The binder covers a mostly helical surface of a bacterial MerR family transcriptional regulator. A long helix there presents a stripe of leucines and an isoleucine, with glutamates alongside, and the site continues over the loop leading into that helix and a neighbouring acidic patch. All structures and binding effects described here are computed predictions, not laboratory measurements.

Target sequence: MSRDTDTVLTAYVVESQTTITLGHLCRSCGVHAEWVQQLVAEGVLEPAAAGERERWAFSADSVPRVHTALRLQRDLGLNVSGVALALELMDEIRTLRRQLDAHQER

Starting binder: MSAEEKIEKFLKEAAKAFKGDPEKKVKSKEKKKELLKEIKKIEKKPPEELDLEEALKLYQLAHRTGDPKKIKRARKALIKFLRNEIKKAAKN

The predicted pose of the binder on its target:
Amino acid sequence: MSRDTDTVLTAYVVESQTTITLGHLCRSCGVHAEWVQQLVAEGVLEPAAAGERERWAFSADSVPRVHTALRLQRDLGLNVSGVALALELMDEIRTLRRQLDAHQER
Amino acid sequence: MSAEEKIEKFLKEAAKAFKGDPEKKVKSKEKKKELLKEIKKIEKKPPEELDLEEALKLYQLAHRTGDPKKIKRARKALIKFLRNEIKKAAKN
Repeated sequence: MSRDTDTVLTAYVVESQTTITLGHLCRSCGVHAEWVQQLVAEGVLEPAAAGERERWAFSADSVPRVHTALRLQRDLGLNVSGVALALELMDEIRTLRRQLDAHQER
Repeated sequence: MSAEEKIEKFLKEAAKAFKGDPEKKVKSKEKKKELLKEIKKIEKKPPEELDLEEALKLYQLAHRTGDPKKIKRARKALIKFLRNEIKKAAKN
């Protein structure tokens, strides 16, 4: 009986291949594909599989990032280049917080 | 000027610069060549030596190339400028 092995392999596959299509990402976030394409062109969203837009795959972690981008656009009225800047500033803040937490434990 | 005031001024300036249509990618090879020359001119300075106007210009010029690697590099330079300005304000 290989149920435990199948469960472990399934969990491993899900964790290592947790990707969604462009269509799924757009439906999940309520955005148009063209807008997601702009985020990719800015380099703040990177498809796991390159190539033509129809074949793009994204990490499931892309969903919260696109949600954040959408809120920045709606709440601040930023164009995509301004949204990209804000996202990377937030990444930088996150990195600095992690460094401070590690420093305090020492 | 305090570090908080510098960040607030930057965010107001960035919001002003980034409301409306984004920079359009240049179409011709000749215009792209001139664009890359302008970018290279600014990049002669290390990122920490750029002033705000230069860092914003670099980001705007990078968008006109349509190259995600150049756009990302220019964005990181702008972020580096902000960190350096905060460090200077903290020393004073």

At the start, the binder's helix 4 lies along the target's long helix, while the end of helix 1 and the following loop meet the target's N79. Every swap is in the binder.

Trial 1 makes I71L/R75P in helix 4. I71 rests against the target's E42, while R75 forms salt bridges with the target's E42 and E88, hydrogen-bonds to the E42 backbone and lies across A84 and L85. The pair comes out behind in the prediction, and the model cannot place the binder reliably. Proline has no charge and disrupts helices, making it the likelier cause, though the swaps are not separated.

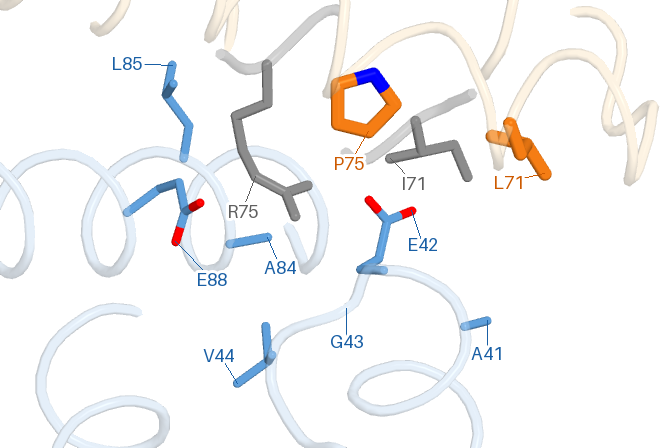
I71L/R75P near the target's E42, L85 and E88, with old side chains gray, new ones orange and target residues blue. Dashes in these pictures mark polar contacts in a single prediction; the description keeps to bonds found in a majority of the models.

Trial 2, L78V, shortens a helix 4 side chain that touches the target's L85. It comes out ahead in the prediction and is carried forward. Valine keeps the contact, and the binder's H63 gains a hydrogen bond to the target's S81. The smaller side chain may let the helices settle more comfortably.

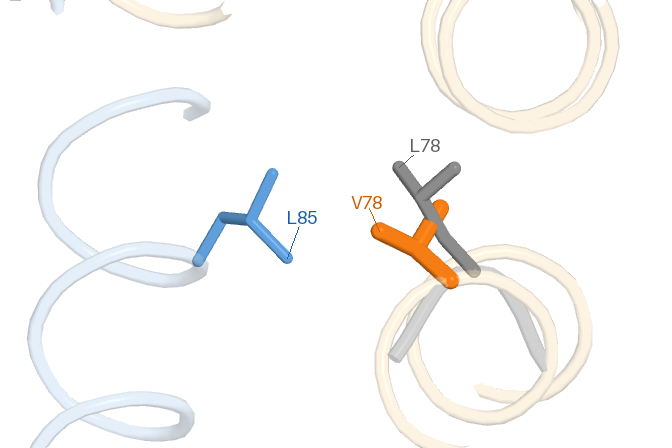
L78V beside the target's L85.

Trial 3 is F18G, at the end of helix 1. F18 hydrogen-bonds through its backbone to the target's N79 and sits against S81 and G82. The variant comes out far behind in the prediction, with no dependable binding arrangement. A target glycine leaves room for a ring to lie close, so removing the ring probably leaves a gap and loosens the backbone pairing.

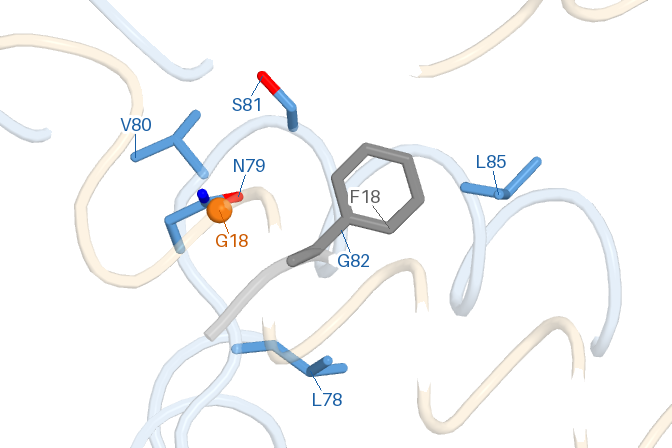
F18G, overlaid on the earlier pose, with the target's N79, S81 and G82.

Trial 4 combines A15L in helix 1 with P68K in helix 4. A15 only grazes the target's L78, and P68 has no lasting contact in the best design so far. In the prediction the pair comes out ahead, and both swaps stay. L15 now nestles against the target's L78, and K68 reaches its E46 with a salt bridge, the V40 backbone with a hydrogen bond, and the side of A41. Either the hydrophobic contact or the charge pairing could outweigh the contacts that the binder's I7 and F10 lose with the long helix.

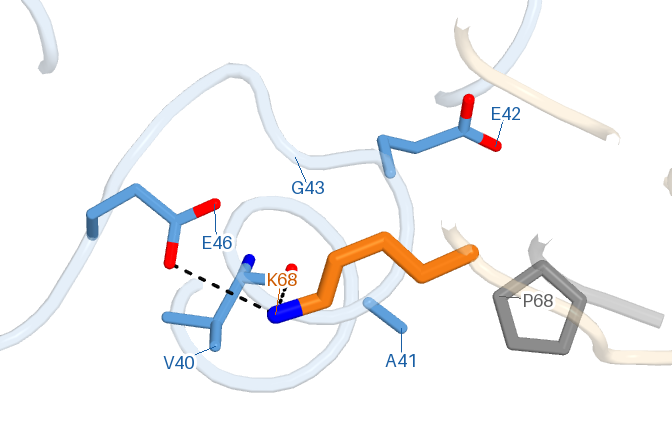
P68K with the target's V40, A41 and E46.

Trial 5 introduces L82F/K87L at two helix 4 positions with no consistent hold on the target. This design comes out far ahead in the prediction and becomes the best design so far. F82 meets the target's L89, while L87 just brushes L96. The binder's Y59 and I86 also pick up the target's L85 and L96, respectively, though R83 lies less closely against E92. Fuller coverage of the hydrophobic stripe is the likely benefit, but neither swap is tested alone.

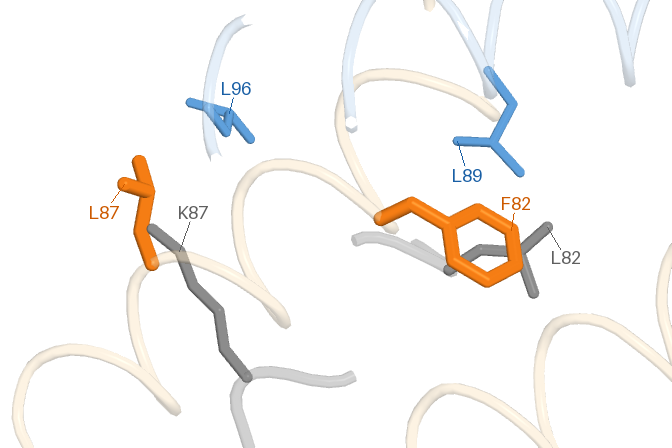
L82F/K87L with the target's L89 and L96.

Trial 6 applies F18G to this updated design, where F18 still touches the target's N79, S81 and G82. Again it comes out far behind in the prediction, without a trustworthy placement. The added contacts along helix 4 apparently cannot replace the ring.

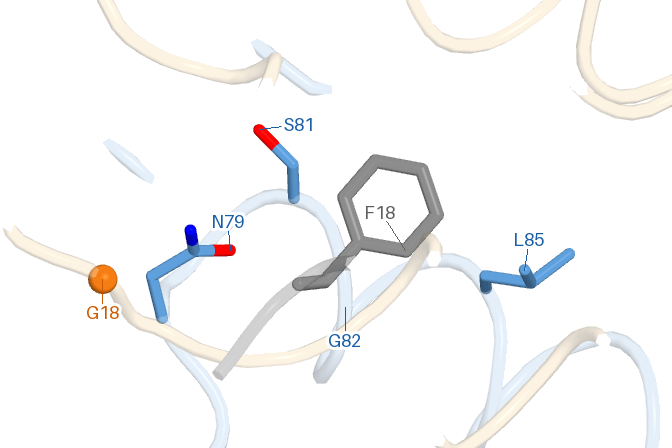
F18G, superimposed on the earlier pose, near the target's N79, S81 and G82.

Trial 7, P47L, changes a loop residue that makes no regular contact with the target. The prediction comes out about level, and the swap is not kept. Leucine finds no partner either, as expected away from the interface.

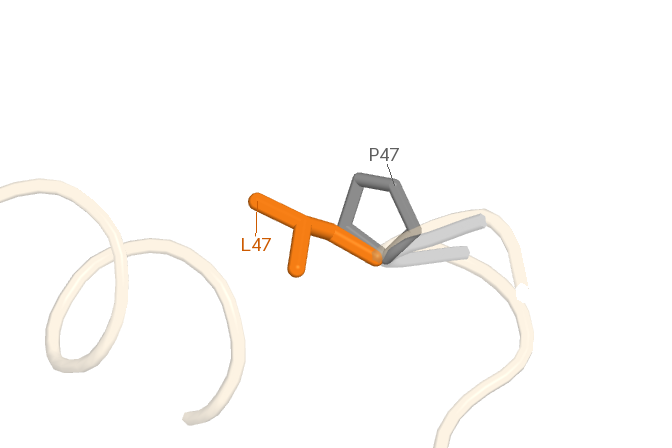
P47L, with no target residue near enough to draw.

Trial 8 pairs F18G with H63T. F18 sits by the target's N79, S81 and G82, and H63, in helix 3, hydrogen-bonds to the target's E42 and S81. The pair comes out far behind in the prediction, and its position on the target is uncertain. F18G has done this alone, so the result says little about threonine.

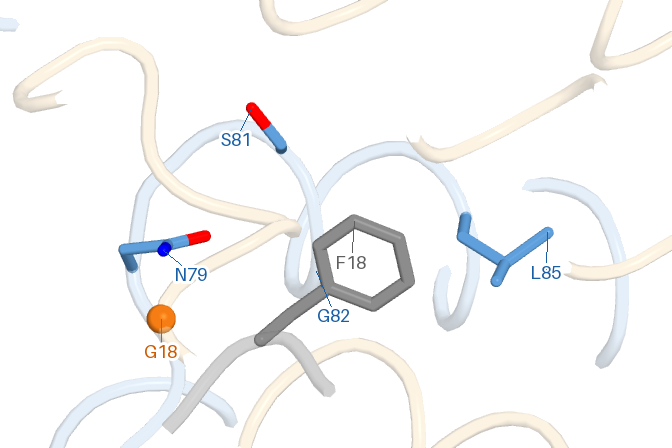
F18G, laid over the earlier pose, beside the target's N79, S81 and G82.

Trial 9 makes F82Y/I86V in helix 4, where F82 contacts the target's L89 and I86 contacts its I93 and L96. These swaps come out behind in the prediction. Y82 spreads over the target's L89, E92 and I93, while V86 keeps only L96, and a few contacts appear elsewhere. More contacts need not mean a better fit: the hydroxyl may be awkward near hydrophobic groups, or valine may be too short.

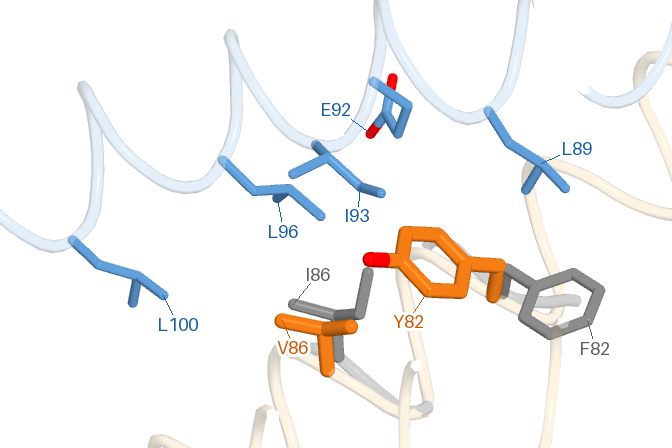
F82Y/I86V with the target's L89, E92, I93 and L96.

Trial 10 joins S2G, at a terminal residue with no persistent target contact, to F18G, at the ring beside the target's S81 and G82. The prediction puts it far behind, with no reliable complex. Losing F18 is probably explanation enough.

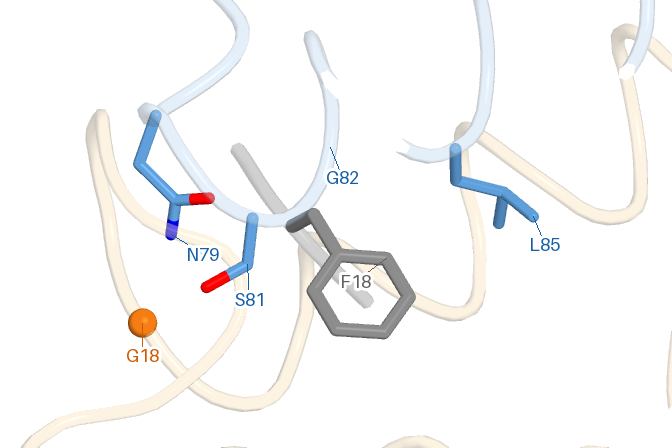
F18G, placed on the earlier pose, with the target's N79, S81 and G82.

Trial 11 is R75Y/R83K. R75 bridges the target's E42 and E88, and R83 pairs with its E92 and leans on L96. The design comes out far behind in the prediction, and the model settles on no convincing arrangement. Tyrosine cannot form salt bridges, whereas lysine keeps its charge, so R75Y is the stronger suspect.

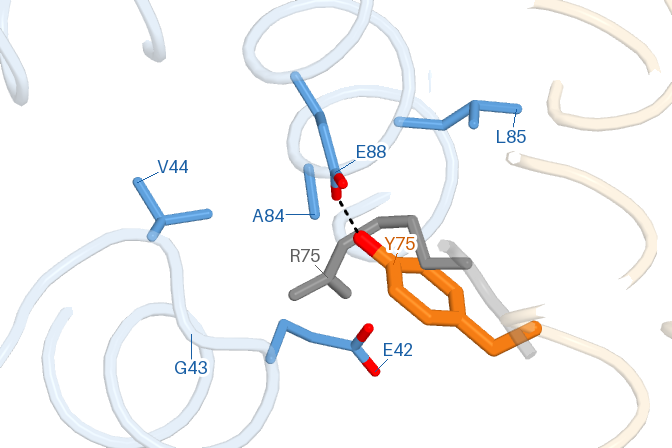
R75Y among the target's E42, L85 and E88.

Trial 12 makes K19F/L87I. The loop residue K19 skims the target's L76, G77 and L78, and L87 skims its L96. Far behind is where this pair comes out in the prediction, again without a dependable placement. Such light contacts do not explain the drop, though a new ring might disturb the neighbouring F18.

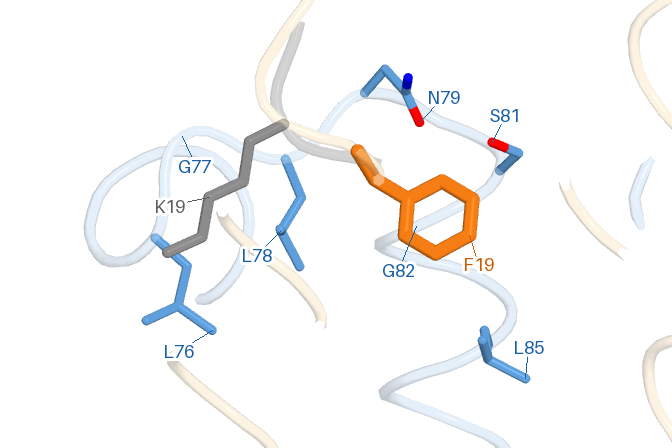
K19F near the target's L76, G77, L78 and N79.

Trial 13 combines K19E, at that lightly touching loop position, with V78A, where valine rests on the target's L85. It comes out far behind in the prediction. E19 still grazes the target's L76 and G77, but A78 hardly reaches L85. The binder's L15 and F82 gain contact with that leucine, while I86 loses the target's L96. Alanine may be too small, and an added negative charge may suit this acidic surface poorly.

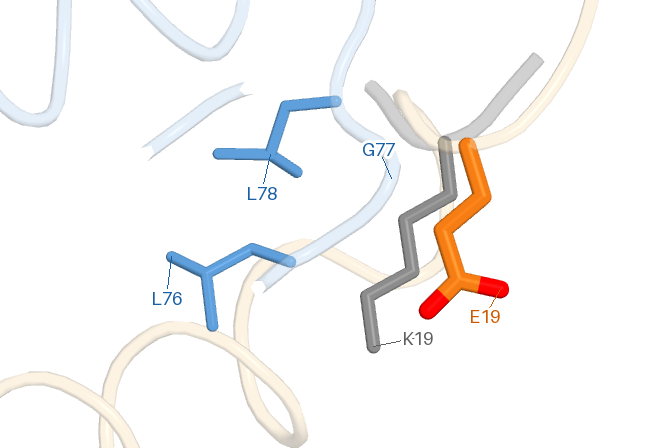
K19E beside the target's L76, G77 and L78.

Trial 14, F18A, replaces the ring that lies against the target's S81 and G82 with a methyl group. The variant comes out far behind in the prediction and cannot be positioned with confidence. Alanine favors helices, so glycine's flexibility is unlikely to be the whole story at this position. The missing bulk fits both results.

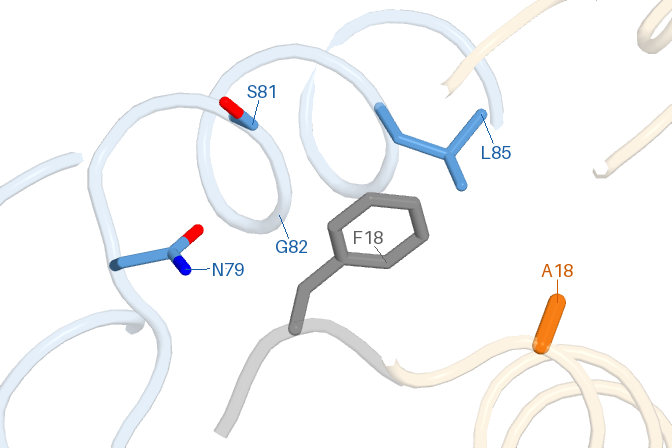
F18A, overlaid on the earlier pose, with the target's N79, S81 and G82.

Trial 15 changes the loop with G20D/P22G. The G20 backbone hydrogen-bonds to the target's N79, and P22 rests against the same residue. In the prediction, the pair comes out far behind. D20 keeps the bond, but G22 loses contact. The binder's E23 gains a hydrogen bond to the target's S81, while H63 loses its own and K68 loses its bond to the target's V40. Changing the glycine and proline probably reshapes the loop and shifts the binder.

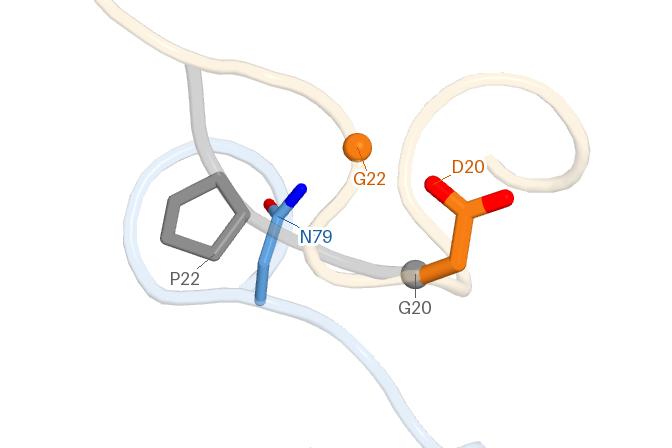
G20D/P22G around the target's N79.

Trial 16 tests H63T alone, at the histidine bonded to the target's E42 and S81. It comes out roughly even in the prediction and is not adopted. T63 only brushes those residues, and the binder's K68 adds a contact with the target's G43. The histidine's hydrogen bonds seem dispensable, which supports F18G as the cause in trial 8.

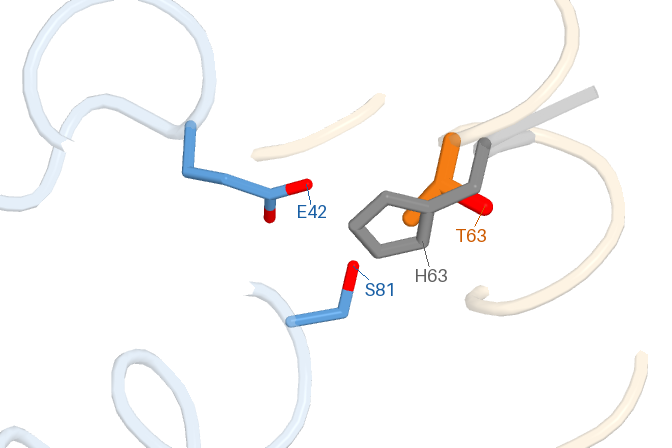
H63T with the target's E42 and S81.

Trial 17 makes R75K/A90R. R75 spans the target's E42 and E88, and A90 touches its L100. The swaps come out far behind in the prediction. K75 keeps the E88 salt bridge and the bond to the E42 backbone, but loses the E42 salt bridge and the A84 contact; R90 still touches L100. Despite some new contacts nearby, the binder's G20 loses its bond to the target's N79, and F18 slips off S81. Arginine's broad tip may be needed to hold both glutamates, though A90R could contribute.

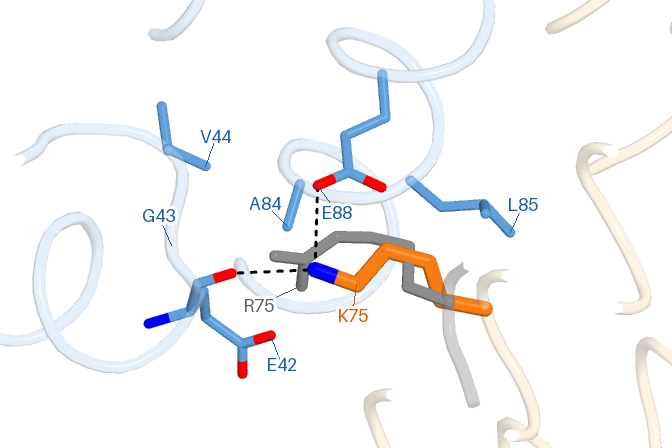
R75K with the target's E42, A84 and E88.

Trial 18 is L15Y/D21T. L15 sits against the target's L78, and the loop residue D21 lightly touches its N79. This variant comes out far behind in the prediction. Y15 moves to the target's L76, hydrogen-bonding to its backbone, and T21 remains marginal. The binder's G20 and H63 lose their bonds to the target's N79 and S81, respectively, suggesting that the larger ring or the altered loop displaces this end of the interface.

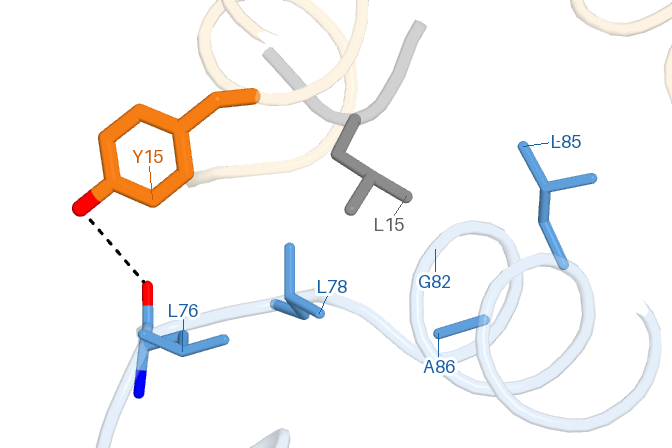
L15Y near the target's L76, L78 and L85.

The best design overall is the one from trial 5, carrying A15L/P68K/L78V/L82F/K87L. It comes out far ahead of the start in the prediction, with a confidently modelled interface.

Final binder: MSAEEKIEKFLKEALKAFKGDPEKKVKSKEKKKELLKEIKKIEKKPPEELDLEEALKLYQLAHRTGDKKKIKRARKAVIKFFRNEILKAAKN

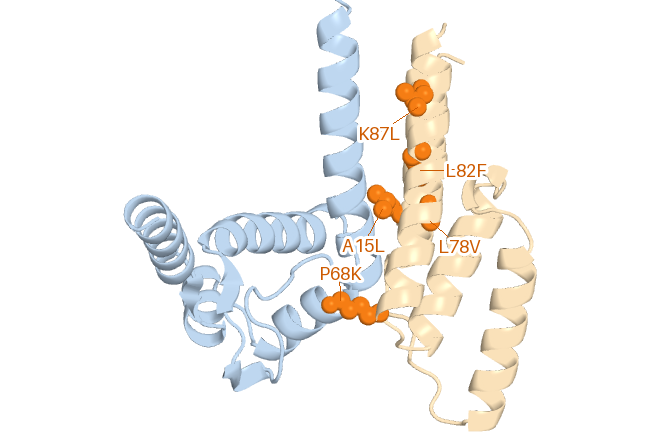
The final complex, with the target pale blue, the binder pale orange and side chains that differ from the start as orange spheres.

The predictions favor a binder that keeps the F18 ring against the target's S81 and G82, with a loop shaped by G20 and P22 to hold the target's N79. They favor arginine at binder position 75, between the target's E42 and E88, although every swap there came with a second change. Positive side chains at binder positions 68, 72 and 83 complement the target's E46 and E92. The binder's L15 suits the target's L78, and the hydrophobic V78, I79, F82, I86 and A90 cover the target's stripe from L85 to L100. Binder positions 47 and 63 tolerate the swaps tried. Avoid shrinking F18 or replacing R75, and be wary of altering the loop after F18 or putting tyrosine at binder positions 15 and 82.